Mutations in an antibody Fv against a carboxypeptidase regulatory-like domain

The binder covered a patch of beta strands and adjoining loops, where exposed backbone lay among hydrophobic, polar and charged side chains. This surface belonged to a carboxypeptidase regulatory-like domain-containing protein from a Flavobacteriales bacterium. All structures and binding effects described here came from computation, and none was measured.

Target sequence: MIRSLPFLFLLVPLSALRAQDTLRVQVYGAVVHAVTDLPVLEALVEWYDADGHRQAVNQTNNEGRYAFFVRTTGELELRVSENGFEPYNERLSVTPGESAREFTIRLVPK

Starting Fv: VH: EVQLQESGAELMKPGASVKISCKATGYDITDYHIEWIKQRPGHSLEWIGEIDPSNGIAYYNEKVKGKVTFTADASSNTAYMQLSSLTSEDSAVYYCARLDKNTVYWGQGTTLTVSS VL: DIELTQSPATLSVTPGDSVSLSCRASQSVGNALHWYQQKSHESPRLLIKYATRLISGIPSRFSGSGSGTDFTLSINSVETEDFGVYFCQQLEAKPFTFGGGTKLDIK

The prefixes H: and L: mark the binder's heavy and light chains, and residues without a prefix belong to the target. Numbering is sequential along each chain and follows no antibody scheme.

In the starting model, the light-chain loops lay along the target strand from Gln55 to Asn61 and reached across to Phe69 and Arg71. The heavy chain met the loop from Gly52 to Arg54, while H:Lys101 in CDR-H3 contacted Gln59 and Glu82. Each variant was built from the incumbent, the best design up to that point, and compared with it.

The first variant, L:G30V/L:N31G, was a better predicted binder than the start. In CDR-L1, L:Gly30 had made no stable contact, whereas the valine rested against Ala67 and Phe69. L:Asn31 had only grazed Asn58, and the glycine gave up that contact. Covering a hydrophobic patch with a small nonpolar side chain was a plausible source of the gain, although the two mutations were never separated. Both were carried forward in the new incumbent.

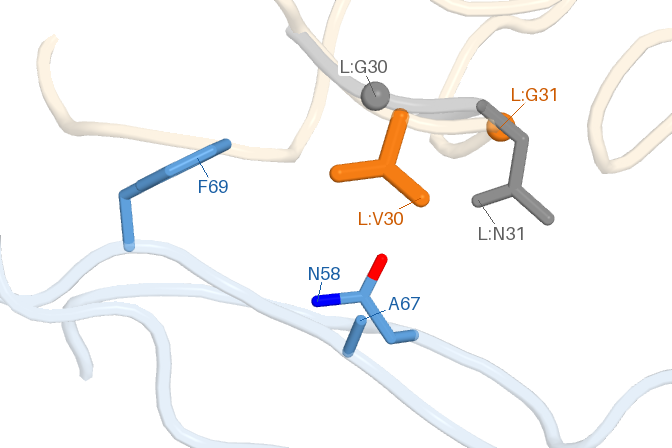
L:G30V/L:N31G beside Asn58, Ala67 and Phe69, with old side chains in gray, new ones in orange and target residues in blue. Only one of the repeated predictions is pictured each time, with dashes for its possible hydrogen bonds; the description keeps to bonds found in a majority of the models.

With H:E50L, predicted affinity decreased sharply. H:Glu50 in CDR-H2 had formed a salt bridge with Arg54, and the leucine variant could not be placed reliably on the target. Leucine offers neither a charge nor a hydrogen-bond acceptor to a guanidinium group, so the arginine was probably left poorly satisfied.

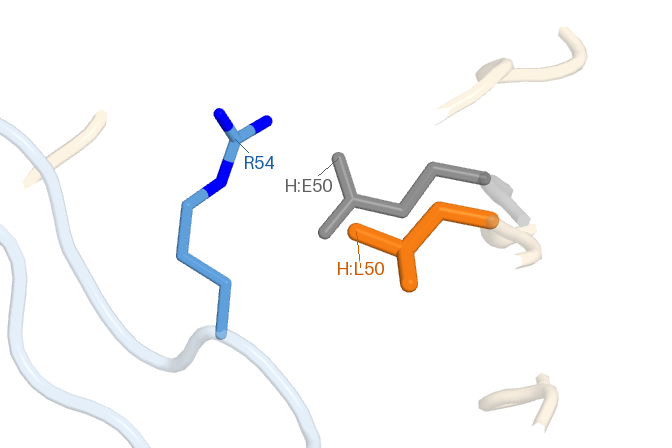
H:E50L shown with target Arg54.

L:F96Y was computed to be strongly unfavorable. The CDR-L3 phenylalanine had lain against Gln55, Ala56 and Val57, and with tyrosine the binding mode became uncertain. Since the two differ only by a hydroxyl, the site may have lacked either room or a hydrogen-bonding partner for it.

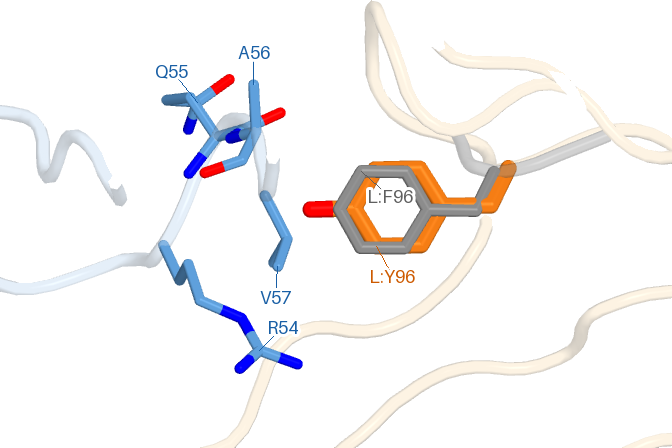
L:F96Y next to the target stretch from Arg54 to Val57.

L:L91V gave a much poorer predicted binder. L:Leu91, also in CDR-L3, had made a main-chain hydrogen bond with the backbone of Val57 and had leaned on that residue. No dependable complex emerged for the variant. Valine has the same backbone groups, which suggested that its shorter, beta-branched side chain filled the space less well.

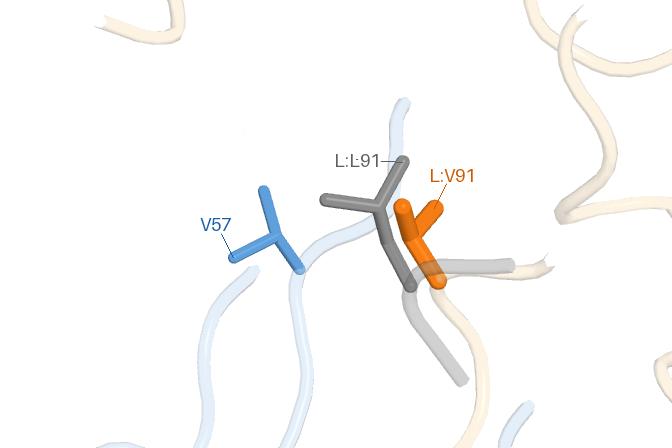
L:L91V shown with target Val57.

Predicted affinity decreased greatly for L:E92T/L:A93L. L:Glu92 had touched Phe68 and hydrogen-bonded to the backbone of Phe69, while L:Ala93 had only brushed Gln55 and Arg71. The variant's position on the target was unresolved. Threonine may have been too short to replace the glutamate, or leucine too large to replace the alanine, and the pair could not distinguish these explanations.

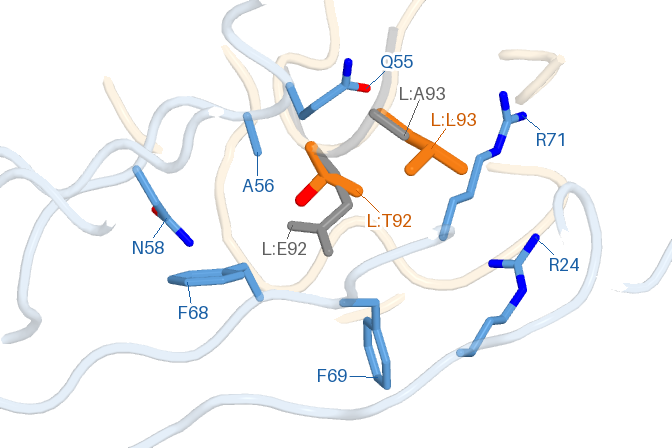
L:E92T/L:A93L among target residues including Gln55, Phe68, Phe69 and Arg71.

The single mutation L:A93V was computed to be highly unfavorable. It too left no trustworthy model of the complex. The alanine's faint contacts with Gln55 and Arg71 did not explain so large an effect. A tight space or a sensitive CDR-L3 conformation would fit both this result and the preceding leucine variant.

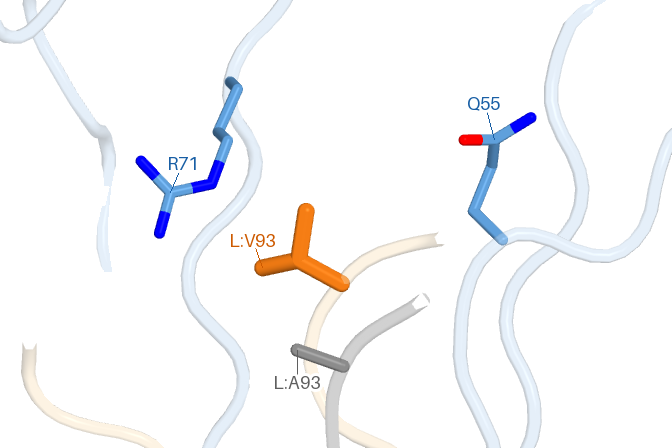
L:A93V with target Gln55 and Arg71.

The two-chain variant H:L99Y/L:Y50S was a far poorer predicted binder. H:Leu99 in CDR-H3 had been in marginal contact with Arg54 and Val57. L:Tyr50 in CDR-L2 had hydrogen-bonded to the Val57 backbone and covered Asn58 and Gln59. The variant had no well-defined placement. Serine probably could not match the tyrosine's reach, and the new heavy-chain ring may have crowded the interface, but neither mutation was tested alone.

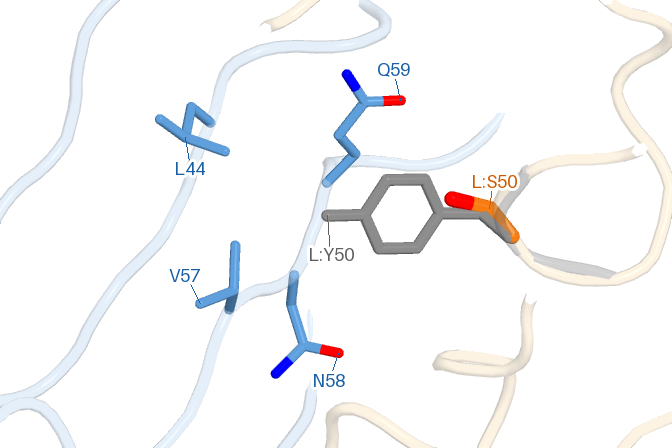
L:Y50S laid onto the earlier design's pose, with Leu44, Val57, Asn58 and Gln59.

H:E50W decreased predicted affinity. It removed the carboxylate that had paired with Arg54, and the resulting complex was uncertain. Tryptophan can stack against arginine, but here a large neutral ring appeared unable to stand in for the salt bridge. The incumbent kept its glutamate.

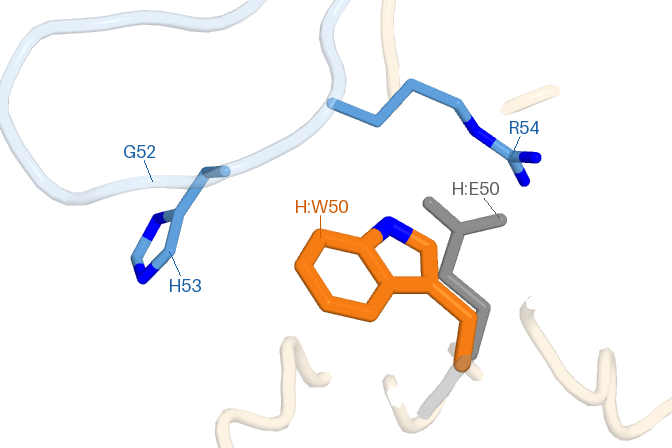
H:E50W near Gly52, His53 and Arg54.

L:L91Y was computed to be favorable. Like the leucine, the tyrosine lay against Val57 and kept the backbone hydrogen bond to it. The differences appeared elsewhere: H:Leu99 settled against Val57 and L:Ser28 against Phe69, while L:Glu92 lost contact with Phe68 and L:Phe96 with Val57. Together with the valine result, this suggested that a larger side chain filled the site better and adjusted the surrounding fit. The variant became the incumbent.

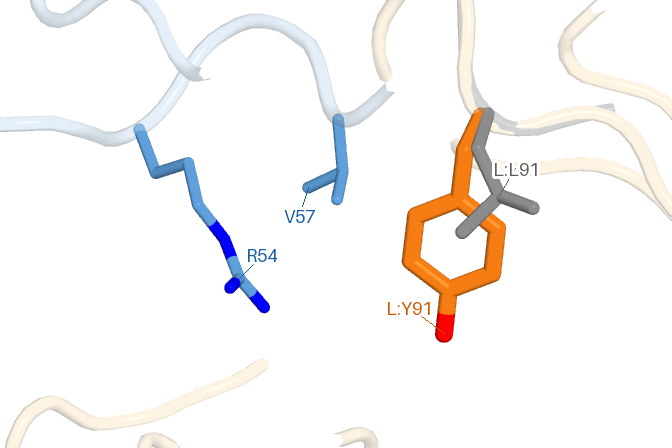
L:L91Y with target Arg54 and Val57.

H:I57V made a poorer predicted binder. The CDR-H2 isoleucine had spanned Gly52 and His53, but valine reached only His53. The contact between L:Ser28 and Phe69 also disappeared. Glycine leaves the backbone open to close approach, and the extra carbon of isoleucine probably helped to cover it.

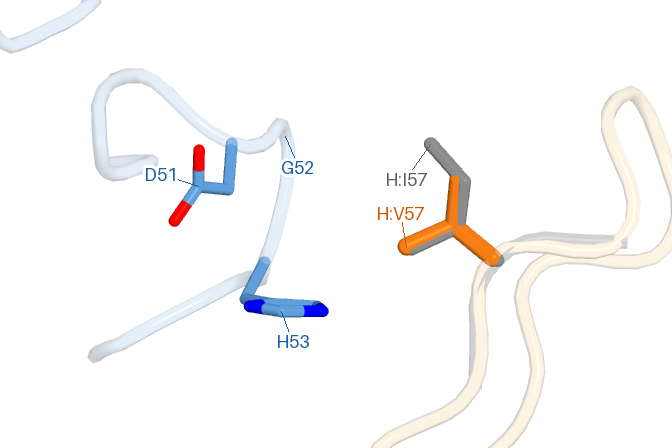
H:I57V beside Asp51, Gly52 and His53.

With L:K94V, predicted affinity increased substantially. The CDR-L3 lysine had lain along Arg54 and Gln55 and hydrogen-bonded to the Arg54 backbone. Valine stayed against Gln55 and formed a backbone-to-backbone hydrogen bond with it. Valine favors an extended conformation, which may have helped the loop pair with the target strand, and removing a positive charge beside Arg54 may also have contributed. The gain came despite the loss of a salt bridge between framework L:Lys49 and Glu42. This mutation joined the incumbent.

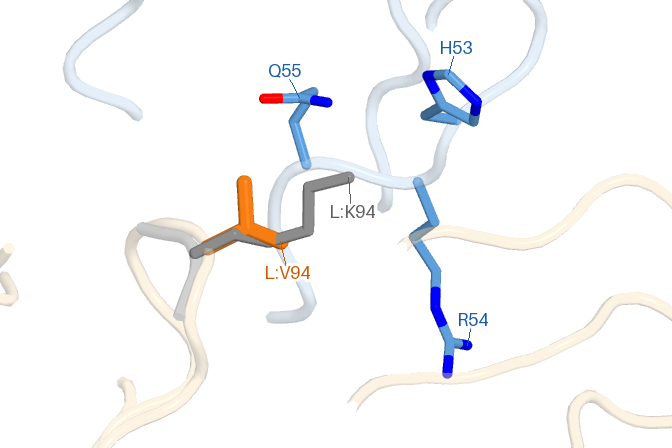
L:K94V alongside His53, Arg54 and Gln55.

H:E50Q/H:A58T was computed to be unfavorable. The glutamine remained against Arg54 and hydrogen-bonded to both its side chain and its backbone, but the salt bridge was gone. H:Ala58 had used its backbone to hydrogen-bond with His53, whereas the threonine hardly reached that residue. Loss of the charge would agree with the earlier variants at H:Glu50, although the threonine could have shared responsibility.

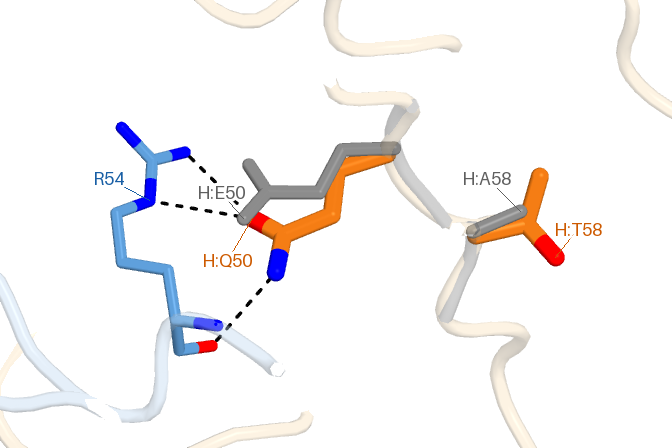
H:E50Q/H:A58T shown with target Arg54.

H:A58L left predicted affinity essentially unchanged. Leucine preserved the main-chain hydrogen bond to His53 and added no contact of its own. The position therefore seemed to act through its backbone, with little to gain from a larger hydrophobic side chain. Alanine was retained.

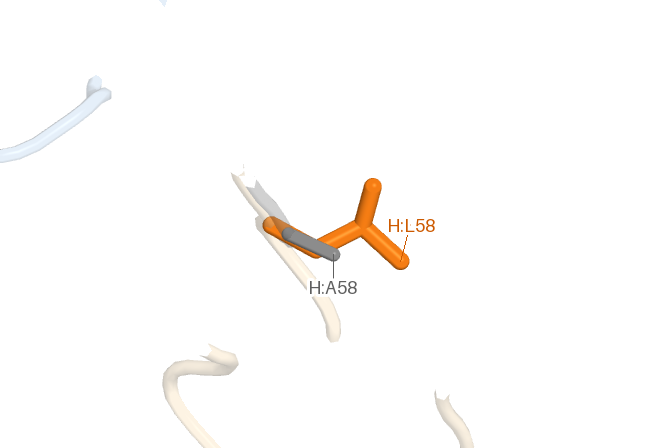
H:A58L, with no target residue close enough to be drawn.

Predicted affinity decreased steeply with H:E35W. H:Glu35 in CDR-H1 had shared Arg54 with H:Glu50, forming its own salt bridge. The tryptophan variant could not be positioned with confidence. Lost charge pairing and added bulk were both plausible causes.

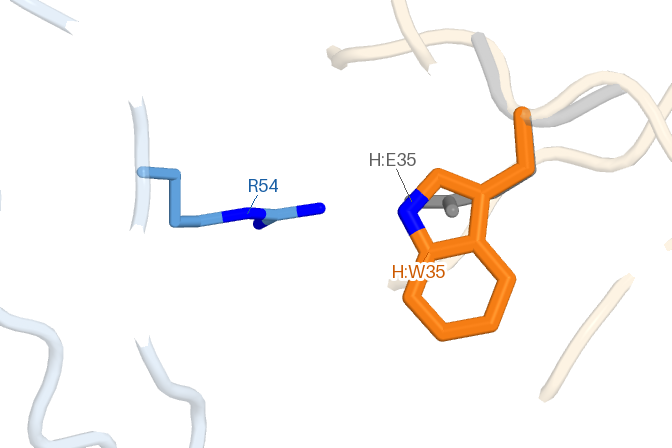
H:E35W laid onto the earlier design's pose, with Arg54.

H:E50R was a much poorer predicted binder, and no reliable bound arrangement was found. It replaced the salt-bridging glutamate with a positive side chain, which would be expected to repel Arg54. Hydrophobic, aromatic, neutral polar and basic replacements had now all fared worse, the glutamine as part of a pair. The simplest inference was that this site needed its negative charge.

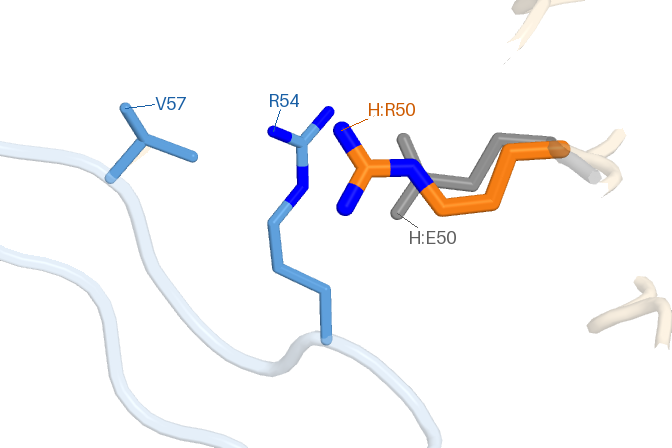
H:E50R laid onto the earlier design's pose, with Arg54 and Val57.

L:Y91G was computed to be very unfavorable. Glycine lost the tyrosine's backbone hydrogen bond and close fit with Val57, and merely skimmed Ala56 and Val57. Contacts also vanished between H:Ile57 and Gly52, H:Ala58 and His53, and L:Phe96 and Gln55. L:Lys49 regained its bonds to Glu42 and Gln59, which did not compensate. Tyrosine had outperformed leucine, while valine and glycine had done badly, suggesting that side-chain bulk helped hold this backbone against the target.

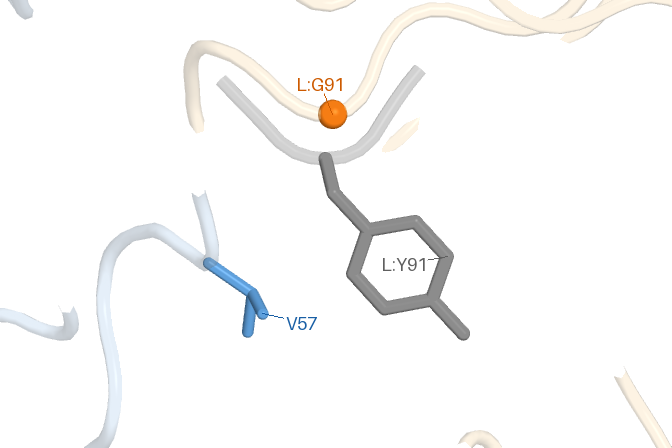
L:Y91G shown with target Val57.

The best design overall carried L:G30V/L:N31G/L:L91Y/L:K94V, with the heavy chain unchanged. It was a far better predicted binder than the start, and its interface was modelled with confidence.

Final Fv: VH: EVQLQESGAELMKPGASVKISCKATGYDITDYHIEWIKQRPGHSLEWIGEIDPSNGIAYYNEKVKGKVTFTADASSNTAYMQLSSLTSEDSAVYYCARLDKNTVYWGQGTTLTVSS VL: DIELTQSPATLSVTPGDSVSLSCRASQSVVGALHWYQQKSHESPRLLIKYATRLISGIPSRFSGSGSGTDFTLSINSVETEDFGVYFCQQYEAVPFTFGGGTKLDIK

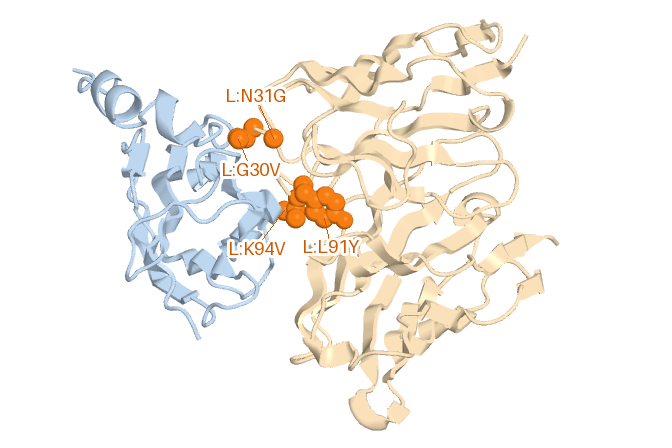
The final complex, with the target in pale blue, the binder in pale orange and side chains that differ from the start as orange spheres.

The predictions favored a binder that met Arg54 with acidic side chains, H:Glu35 and H:Glu50, and paired its CDR-L3 backbone with Gln55 and Val57. That pairing fared best with the bulky L:Tyr91 and the uncharged, beta-branched L:Val94, supported by a small L:Ala93 and the nonpolar ring of L:Phe96. H:Ile57 supplied hydrophobic cover for Gly52, while H:Ala58 bonded to His53 through its backbone and tolerated leucine. On evidence from paired mutations only, the predictions also favored L:Val30 over Ala67 and Phe69 with L:Gly31 beside it, L:Tyr50 over Asn58 and Gln59, and L:Glu92 near Phe69 and Arg71. They argued against removing or reversing the negative charge around Arg54, shrinking L:Tyr91 or H:Ile57, enlarging L:Ala93, adding a hydroxyl to L:Phe96, or restoring lysine in place of L:Val94.